Designing a minibinder against Orf147a

The surface that the binder covers on Orf147a, a Solanum protein, is mostly helical, with aromatic and aliphatic side chains set among basic ones. The binder has 76 residues and meets this surface with its first and third helices.

Target sequence, possibly one domain of the protein: MRGDREKVEWRKLIWSNYGAPKWLFILYLALNRRLSTKDRMAKWGVTSNLTCPLCQVEDEDIDHLFFACMFTAGIWKKLLAWQGIQRTGGKWHEEVQWVTTHMKSNTSKANVYRMVMAGTIYHVWIERNNRIFQFKQRNEEFMIRHIIRDVHGRGTHYGKIGNRLQELNVYP

Starting binder: DELFDDAFEFMEDEAREFFSFLRERYGDRADRILDRFLRKLRSLRSRSSFSDFEEAGRYYIAYLDMLEEAFEELFR

Co-folded model of the target and the binder:
Amino acid sequence: MRGDREKVEWRKLIWSNYGAPKWLFILYLALNRRLSTKDRMAKWGVTSNLTCPLCQVEDEDIDHLFFACMFTAGIWKKLLAWQGIQRTGGKWHEEVQWVTTHMKSNTSKANVYRMVMAGTIYHVWIERNNRIFQFKQRNEEFMIRHIIRDVHGRGTHYGKIGNRLQELNVYP
Amino acid sequence: DELFDDAFEFMEDEAREFFSFLRERYGDRADRILDRFLRKLRSLRSRSSFSDFEEAGRYYIAYLDMLEEAFEELFR
């Protein structure tokens, strides 16, 4: 039976999220395992190269990208620490389970978490595409600063989360 | 060309699924904007020539850009 799926409230990750619509679209595809990762592209005959362009070590699938990959795990761990959360990222289903269990409420902290998650997934996906198609790449530090900047830029339009974002601005 | 037809149909199906999800909140407006987006996408597809993975990737990036425009219209 599909018991685990019946207890995951992934629809709220989209509807209760201050992220940009394009972030939410990519998150929606990830939640439904419909991103065009290399394992899926190989099924279409478009590529025979399965190697993740971010780490260049392991084959790419959604569990690798979010967040077993050494590159993306490093980014996510620092963004979690930035929010005061001491955890290491896992595979995709574990990340979805965690957010729907611990960050489902309408508090400022939970809303910022869901927003940062959507922004992180979007920017990881865009960076992966940039490396494959445009031969442009960014390092972890650039990615982290870019995600934080986008979250702040968007979040300033929402008073409910603005105070929480200001708290994050004073450290480390 | 036939190798990319499945990928293109997949992309259109993904957009339809997401707009069907969005219809829950935005009603028939989501349908109208989706229809316009799909017409633009099919027009781009008919003007495009695909010879390798890089060209398919450029098409996917254009798809994302056009989709963002559709979102901006819907959420306006």
């Amino acid at each position: 039976m599909r018991g685990d799926r019946e207890k995951v409230e992934w629809r709220k990750l989209i509807w209760s999220n201050y992220g940009a619509p394009k972030w939410l679209f990519i998150l929606y595809l990830a939640l439904n395992r419909r991103l065009s990762t290399k394992d899926r592209m190989a099924k279409w005959g478009v590529t025979s190269n399965l190697t993740c362009p971010l780490c260049q070590v392991e084959d790419e699938d959604i569990d690798h990208l979010f967040f077993a990959c050494m590159f993306t795990a490093g980014i996510w761990k620092k963004l979690l620490a930035w929010q005061g959360i001491q955890r290491t990222g896992g595979k995709w289903h574990e990340e979805v389970q965690w957010v729907t269990t611990h960050m489902k409420s309408n508090t400022s902290k939970a809303n910022v978490y869901r927003m940062v998650m959507a922004g992180t997934i979007y920017h990881v996906w865009i960076e992966r595409n940039n490396r494959i198609f445009q031969f442009k790449q960014r390092n972890e530090e650039f990615m982290i600063r870019h995600i934080i900047r986008d979250v702040h830029g968007r979040g300033t339009h929402y008073g409910k989360i603005g105070n929480r974002l200001q708290e994050l601005n004073v450290y480390p | 060309d036939e190798l990319f037809d499945d990928a293109f149909e997949f992309m259109e199906d993904e957009a339809r699924e997401f707009f069907s999800f969005l219809r829950e909140r935005y009603g028939d407006r989501a349908d109208r904007i989706l229809d316009r987006f799909l017409r633009k996408l099919r027009s781009l597809r008919s003007r495009s020539s695909f010879s390798d993975f890089e060209e398919a990737g450029r098409y996917y990036i254009a798809y994302l850009d056009m989709l963002e425009e559709a979102f901006e219209e819907l959420f306006r």

All structures and outcomes here come from computation, and none has been measured experimentally. Each variant is made from the best design so far, the incumbent, and compared with it. Swaps always refer to the binder.

Variant 1. L67E+F71L, both in helix 3, underperforms in silico. In the incumbent, binder Leu67 rests on target Phe25, while binder Phe71 covers target Pro21, Lys22 and Phe25. The variant cannot be placed reliably, so its contacts are unknown. A charge against an aromatic face and the loss of a broad ring could each be costly.

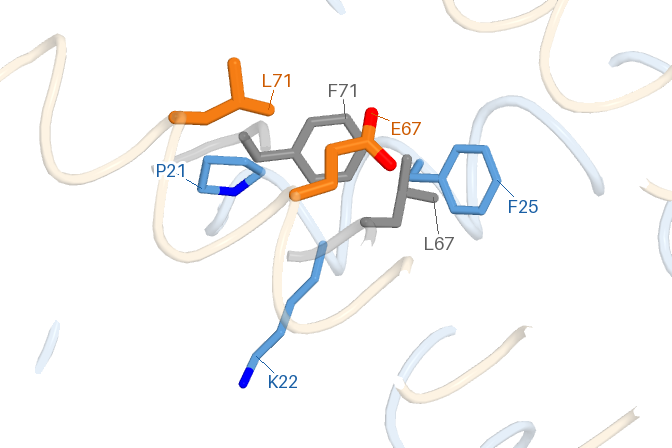
L67E+F71L near target Pro21, Lys22 and Phe25, with the variant overlaid on the earlier pose, old side chains in gray, new ones in orange and target residues in blue. These views use one predicted model apiece and draw its polar contacts as dashes; the text follows the consensus of the predictions, so the two can differ.

Variant 2. F18A+R25G, in helix 1, underperforms by a wide margin in silico. Binder Phe18 normally lies against target Phe25 and Tyr28, and binder Arg25 against target Trp15. Both swaps strip away packing surface, and glycine also tends to destabilize helices. No dependable pose emerges, and the pair does not tell us which swap matters more.

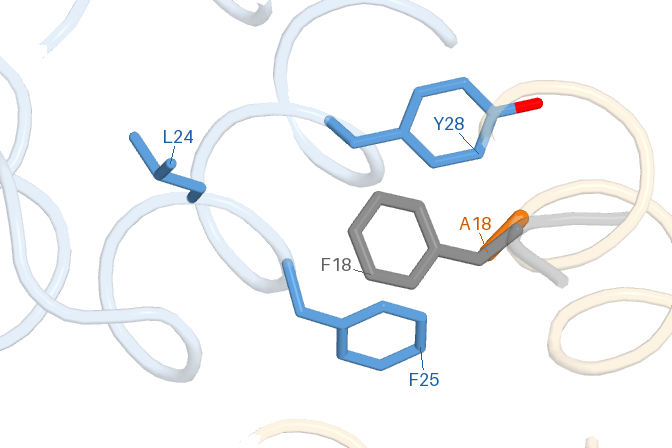
F18A beside target Leu24, Phe25 and Tyr28.

Variant 3. With F18V alone, the design underperforms heavily in silico. Its binding geometry is uncertain, but this time the loss belongs to one position. Valine is hydrophobic, yet it is short and branched near the backbone, so it probably cannot reach target Phe25 and Tyr28 as the ring does. Size and shape appear to matter at this helix 1 site.

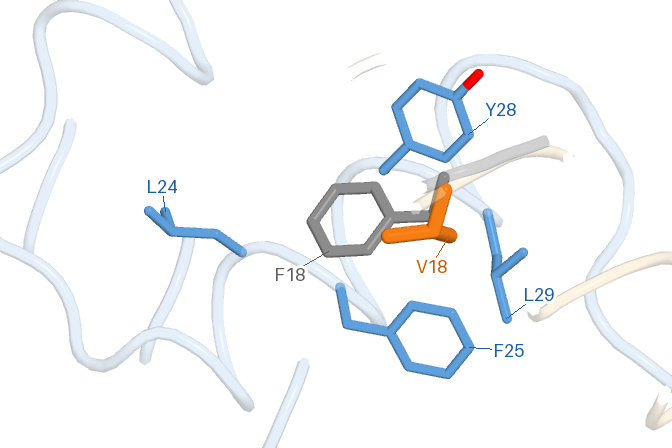
F18V, overlaid on the earlier pose, among target Leu24, Phe25, Tyr28 and Leu29.

Variant 4. G57M, in helix 3, underperforms the incumbent in silico. Binder Gly57 only grazes target Phe133, which might suggest a gap to fill. Methionine, however, leaves the complex without a trustworthy pose. One reading is that the helix passes too close to the target here to admit a long side chain.

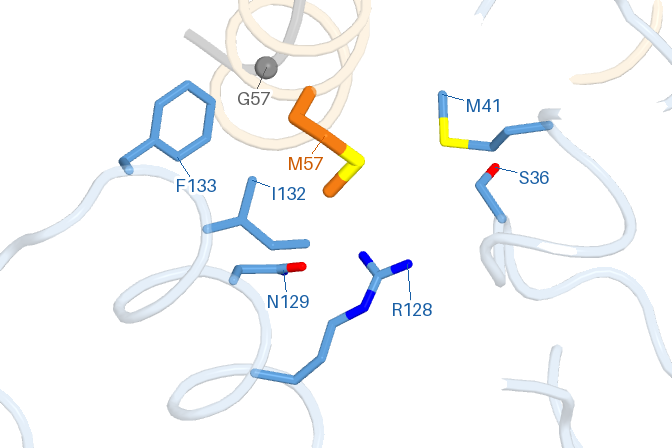
G57M near target Met41, Asn129, Ile132 and Phe133.

Variant 5. In silico, the helix 1 swap E14K underperforms. Binder Glu14 lies against target Leu29 and forms a salt bridge with target Arg34. Lysine cannot make that bridge and would bring one positive charge toward another. This is a likely explanation, though the variant's placement is too uncertain to confirm it.

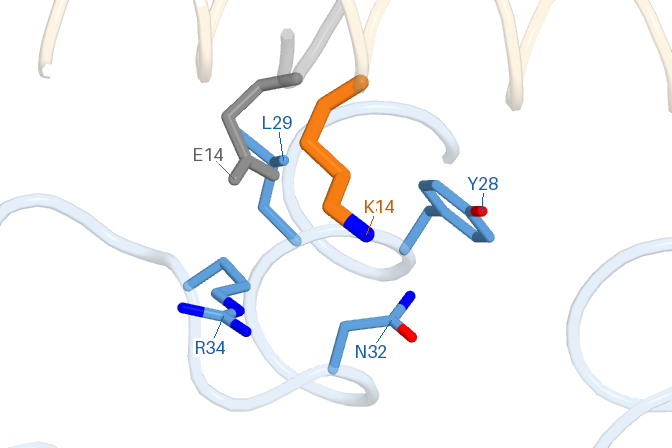
E14K near target Tyr28, Leu29 and Arg34.

Variant 6. F4Y+F21M, both in helix 1, performs on a par with the incumbent in silico. Binder Tyr4 touches target Val46 just as phenylalanine does. Binder Met21 keeps the ring's contacts with target Ile14, Trp15 and Tyr28 but gives up Trp10 and Arg11. Elsewhere, binder Glu17 gains a hydrogen bond to target Tyr28, while binder Glu24 loses its salt bridge to target Arg11 and binder Phe10 leaves target Arg40. A long, flexible hydrophobic side chain seems tolerable at position 21, but the incumbent stays.

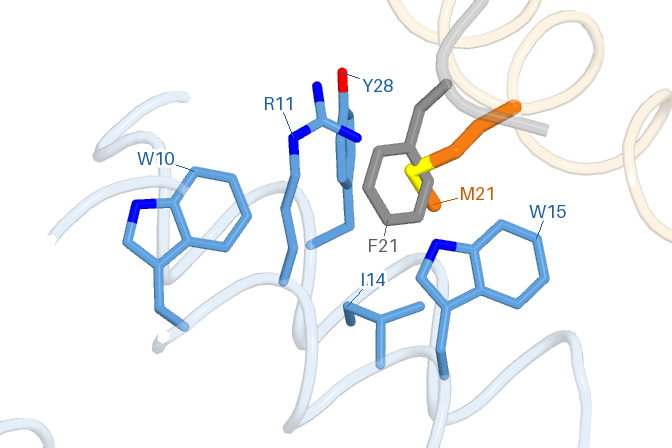
F21M among target Trp10, Arg11, Ile14, Trp15 and Tyr28.

Variant 7. E14I+I61H, spanning helices 1 and 3, underperforms in silico. Isoleucine could in principle pack against target Leu29, but it has no charge to offer target Arg34. Binder Ile61 only brushes target Phe133 and Gln134, and without a credible pose we cannot say what histidine does there. The result fits a preference for an acid at position 14, although the second swap may contribute.

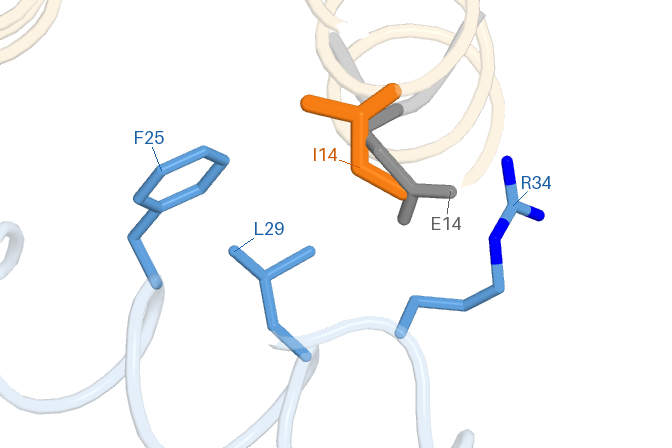
E14I near target Phe25, Leu29 and Arg34.

Variant 8. D6K+R39A outperforms the incumbent in silico. In helix 1, binder Asp6 has no lasting target contact, and the new lysine only skims target Trp44. Position 39, in helix 2, makes no steady contact before or after. Binder Glu14 gains a hydrogen bond to target Ser36, while binder Phe4 leaves target Val46 and binder Phe10 leaves target Arg34 and Arg40. These shifts do not clearly explain the gain, which may arise within the binder itself. Both swaps carry forward.

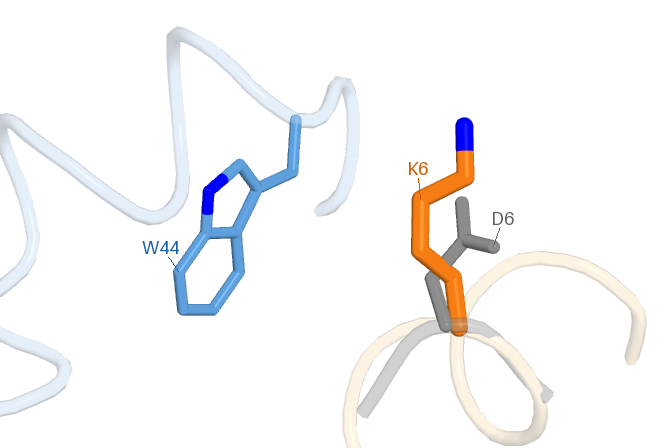
D6K beside target Trp44, with the old binder overlaid on the new pose.

Variant 9. The pair R25I+F53Y underperforms in silico. In helix 1, binder Ile25 still lies against target Trp15, though it lacks arginine's ability to set a positive charge on the ring. In helix 3, binder Phe53 now makes only light contact with target Ile132, Phe133 and Gln134, and tyrosine keeps just the touch on Phe133. Neither swap finds a new partner, and either could account for the decline.

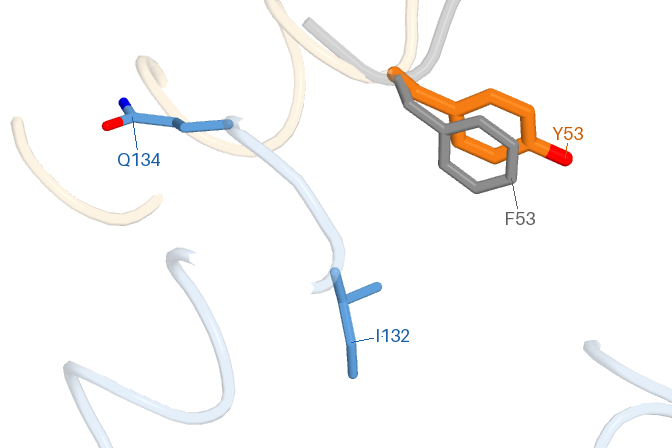
F53Y near target Ile132 and Gln134.

Variant 10. F21G+F71Y underperforms severely in silico. In helix 1, binder Phe21 sits among target Trp10, Arg11, Ile14, Trp15 and Tyr28, and glycine would leave that site empty. In helix 3, tyrosine adds a hydroxyl to the ring that covers target Pro21, Lys22 and Phe25. The pose is unresolved, so blaming the more drastic glycine swap is reasonable but unproven.

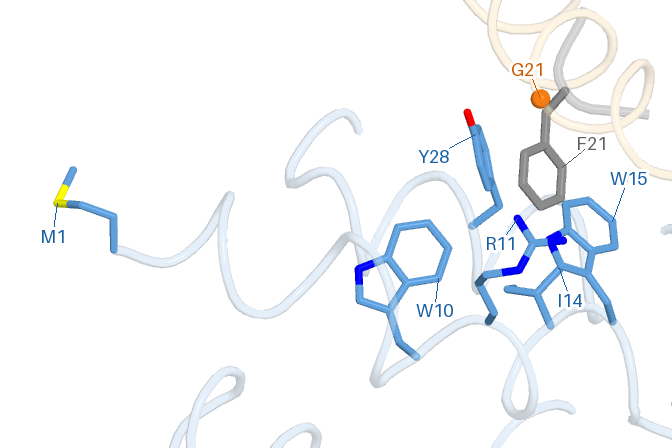
F21G among target Trp10, Arg11, Ile14, Trp15 and Tyr28.

Variant 11. K6A+R25Q, both in helix 1, strongly underperforms in silico. Alanine drops binder Lys6's faint contact with target Trp44, binder Gln25 stays against target Trp15, and the hydrogen bond from binder Glu14 to target Ser36 disappears. These are modest changes for so large a loss. Each swap removes a positive charge, and an arginine–tryptophan cation–π interaction may matter, but Arg25 has not been changed on its own.

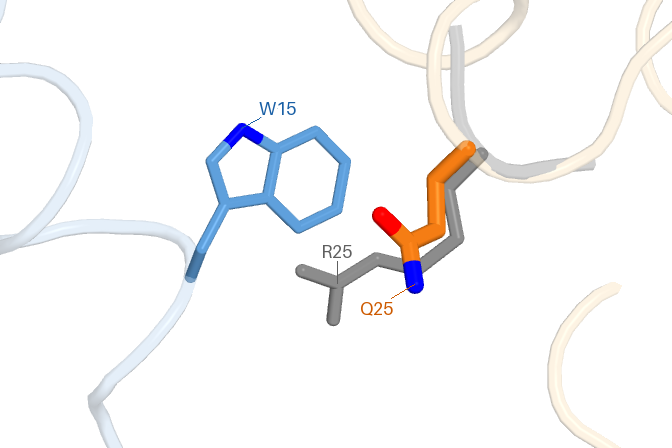
R25Q beside target Trp15.

Variant 12. In silico, the helix 1 pair F21N+E24Y underperforms by far. Asparagine brings a small polar amide to the largely hydrophobic site around target Ile14, Trp15 and Tyr28, and tyrosine cannot replace binder Glu24's salt bridge to target Arg11. No convincing pose is found. Variant 6 loses that same bridge with no net cost, which suggests that position 21 is the greater problem.

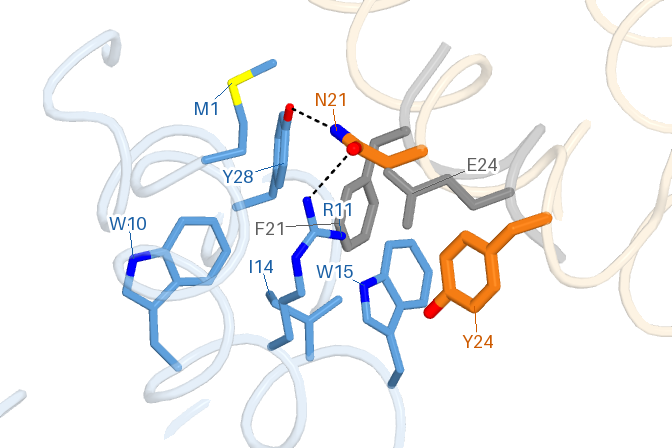
F21N+E24Y near target Trp10, Arg11, Ile14, Trp15 and Tyr28.

Variant 13. F75L, at the end of helix 3, outperforms the incumbent in silico. Binder Phe75 rests on target Pro21, whereas leucine makes no persistent contact. One turn away, binder Phe71 shifts from target Phe25 to Leu24. The smaller side chain may let the end of the helix settle more comfortably, so giving up a contact need not hurt. The swap joins the incumbent.

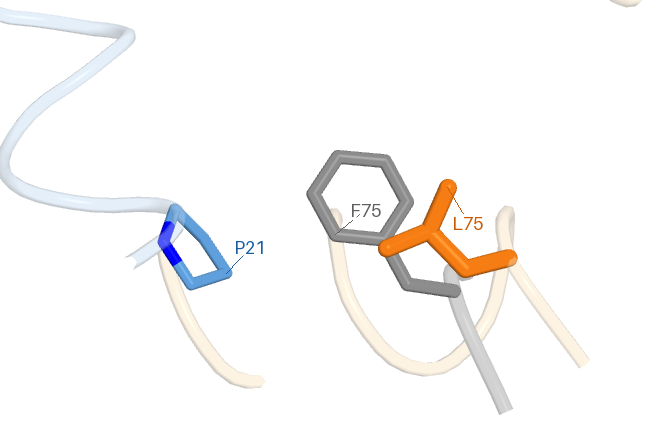
F75L beside target Pro21.

Variant 14. E68M, in helix 3, underperforms sharply in silico. Binder Glu68 lies against target Pro21 and Lys22 and forms a salt bridge with the lysine. Methionine touches Lys22 and Phe25 but cannot pair with the charge. Helix 1 also suffers: binder Glu14 loses target Leu29 and Ser36, and binder Glu17 loses target Tyr28. The salt bridge may therefore help position the whole binder.

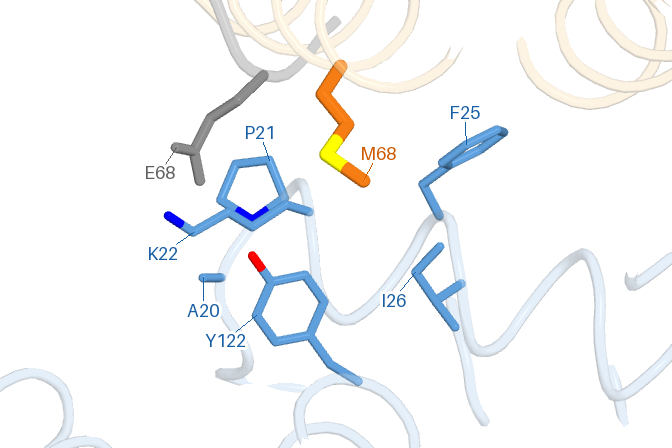
E68M near target Pro21, Lys22 and Phe25.

Variant 15. With E54Q+E68L, both in helix 3, the design greatly underperforms in silico. Binder Gln54 packs against target Phe135, which the glutamate only grazes. Binder Leu68 keeps contact with target Pro21 and Lys22, but the salt bridge is gone. Other contacts rearrange: binder Phe10 and Phe53 gain target Arg40 and Met41, while binder Tyr63 loses target Phe25 and binder Glu14 loses target Ser36. Read with variant 14, this suggests that packing cannot substitute for the charge at position 68.

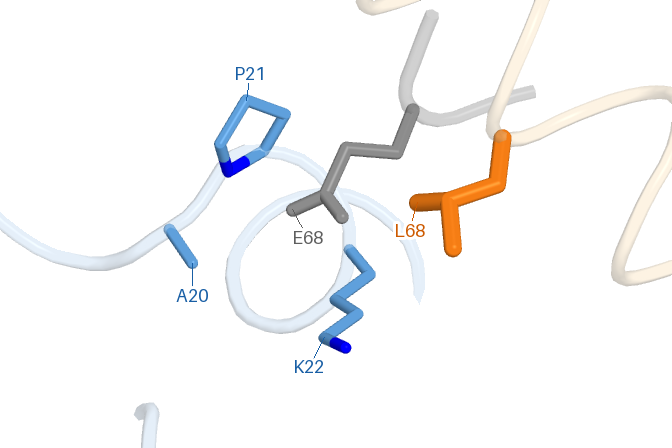
E68L near target Ala20, Pro21 and Lys22.

Variant 16. E14D+F53E outperforms the incumbent by a wide margin in silico. In helix 1, binder Asp14 keeps glutamate's packing against target Phe25 and Leu29 but exchanges the hydrogen bond to Ser36 for a salt bridge with Arg34. In helix 3, binder Glu53 stays against target Phe133 and adds a hydrogen bond to Gln134. Binder Glu17 gives up its own Arg34 bridge and trades packing on target Tyr28 for a backbone hydrogen bond, and binder Phe18 gains target Leu24. Both new acids appear well matched to polar partners, though their separate contributions are unknown. Both are kept.

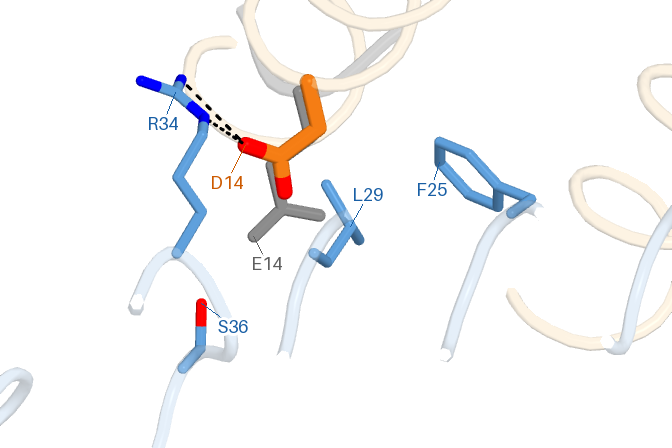
E14D near target Phe25, Leu29, Arg34 and Ser36.

Variant 16 is the best design overall. It carries D6K+E14D+R39A+F53E+F75L, far outperforms the starting binder in silico and has a confidently predicted interface.

Final binder: DELFDKAFEFMEDDAREFFSFLRERYGDRADRILDRFLAKLRSLRSRSSFSDEEEAGRYYIAYLDMLEEAFEELLR

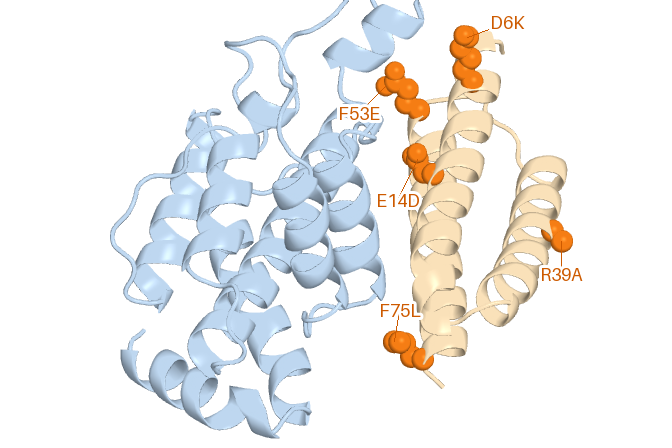
The final complex, with the target in pale blue, the binder in pale orange and side chains that differ from the start as orange spheres.

The predictions favor a hydrophobic center with acids around it. Binder position 18 does best with phenylalanine against target Leu24, Phe25 and Tyr28. Position 21 needs hydrophobic bulk near target Ile14 and Trp15, with methionine apparently an acceptable alternative to phenylalanine. Binder Leu67 on target Phe25 and binder Phe71 on target Pro21 and Leu24 extend this center. They are worth keeping, as is binder Arg25 on target Trp15, although all three are tested only in paired swaps.

Around the center, the predictions favor glutamate at binder position 68 for target Lys22 and an acid at position 14 for target Arg34. The best combination pairs aspartate at 14 with glutamate at 53, which hydrogen bonds to target Gln134. Leucine is preferred to phenylalanine at 75, and Lys6 and Ala39 help as a pair for unclear reasons. The models argue against shrinking position 18, putting a tiny or polar residue at 21, replacing Gly57 with a long side chain, and removing the negative charge at 14 or 68.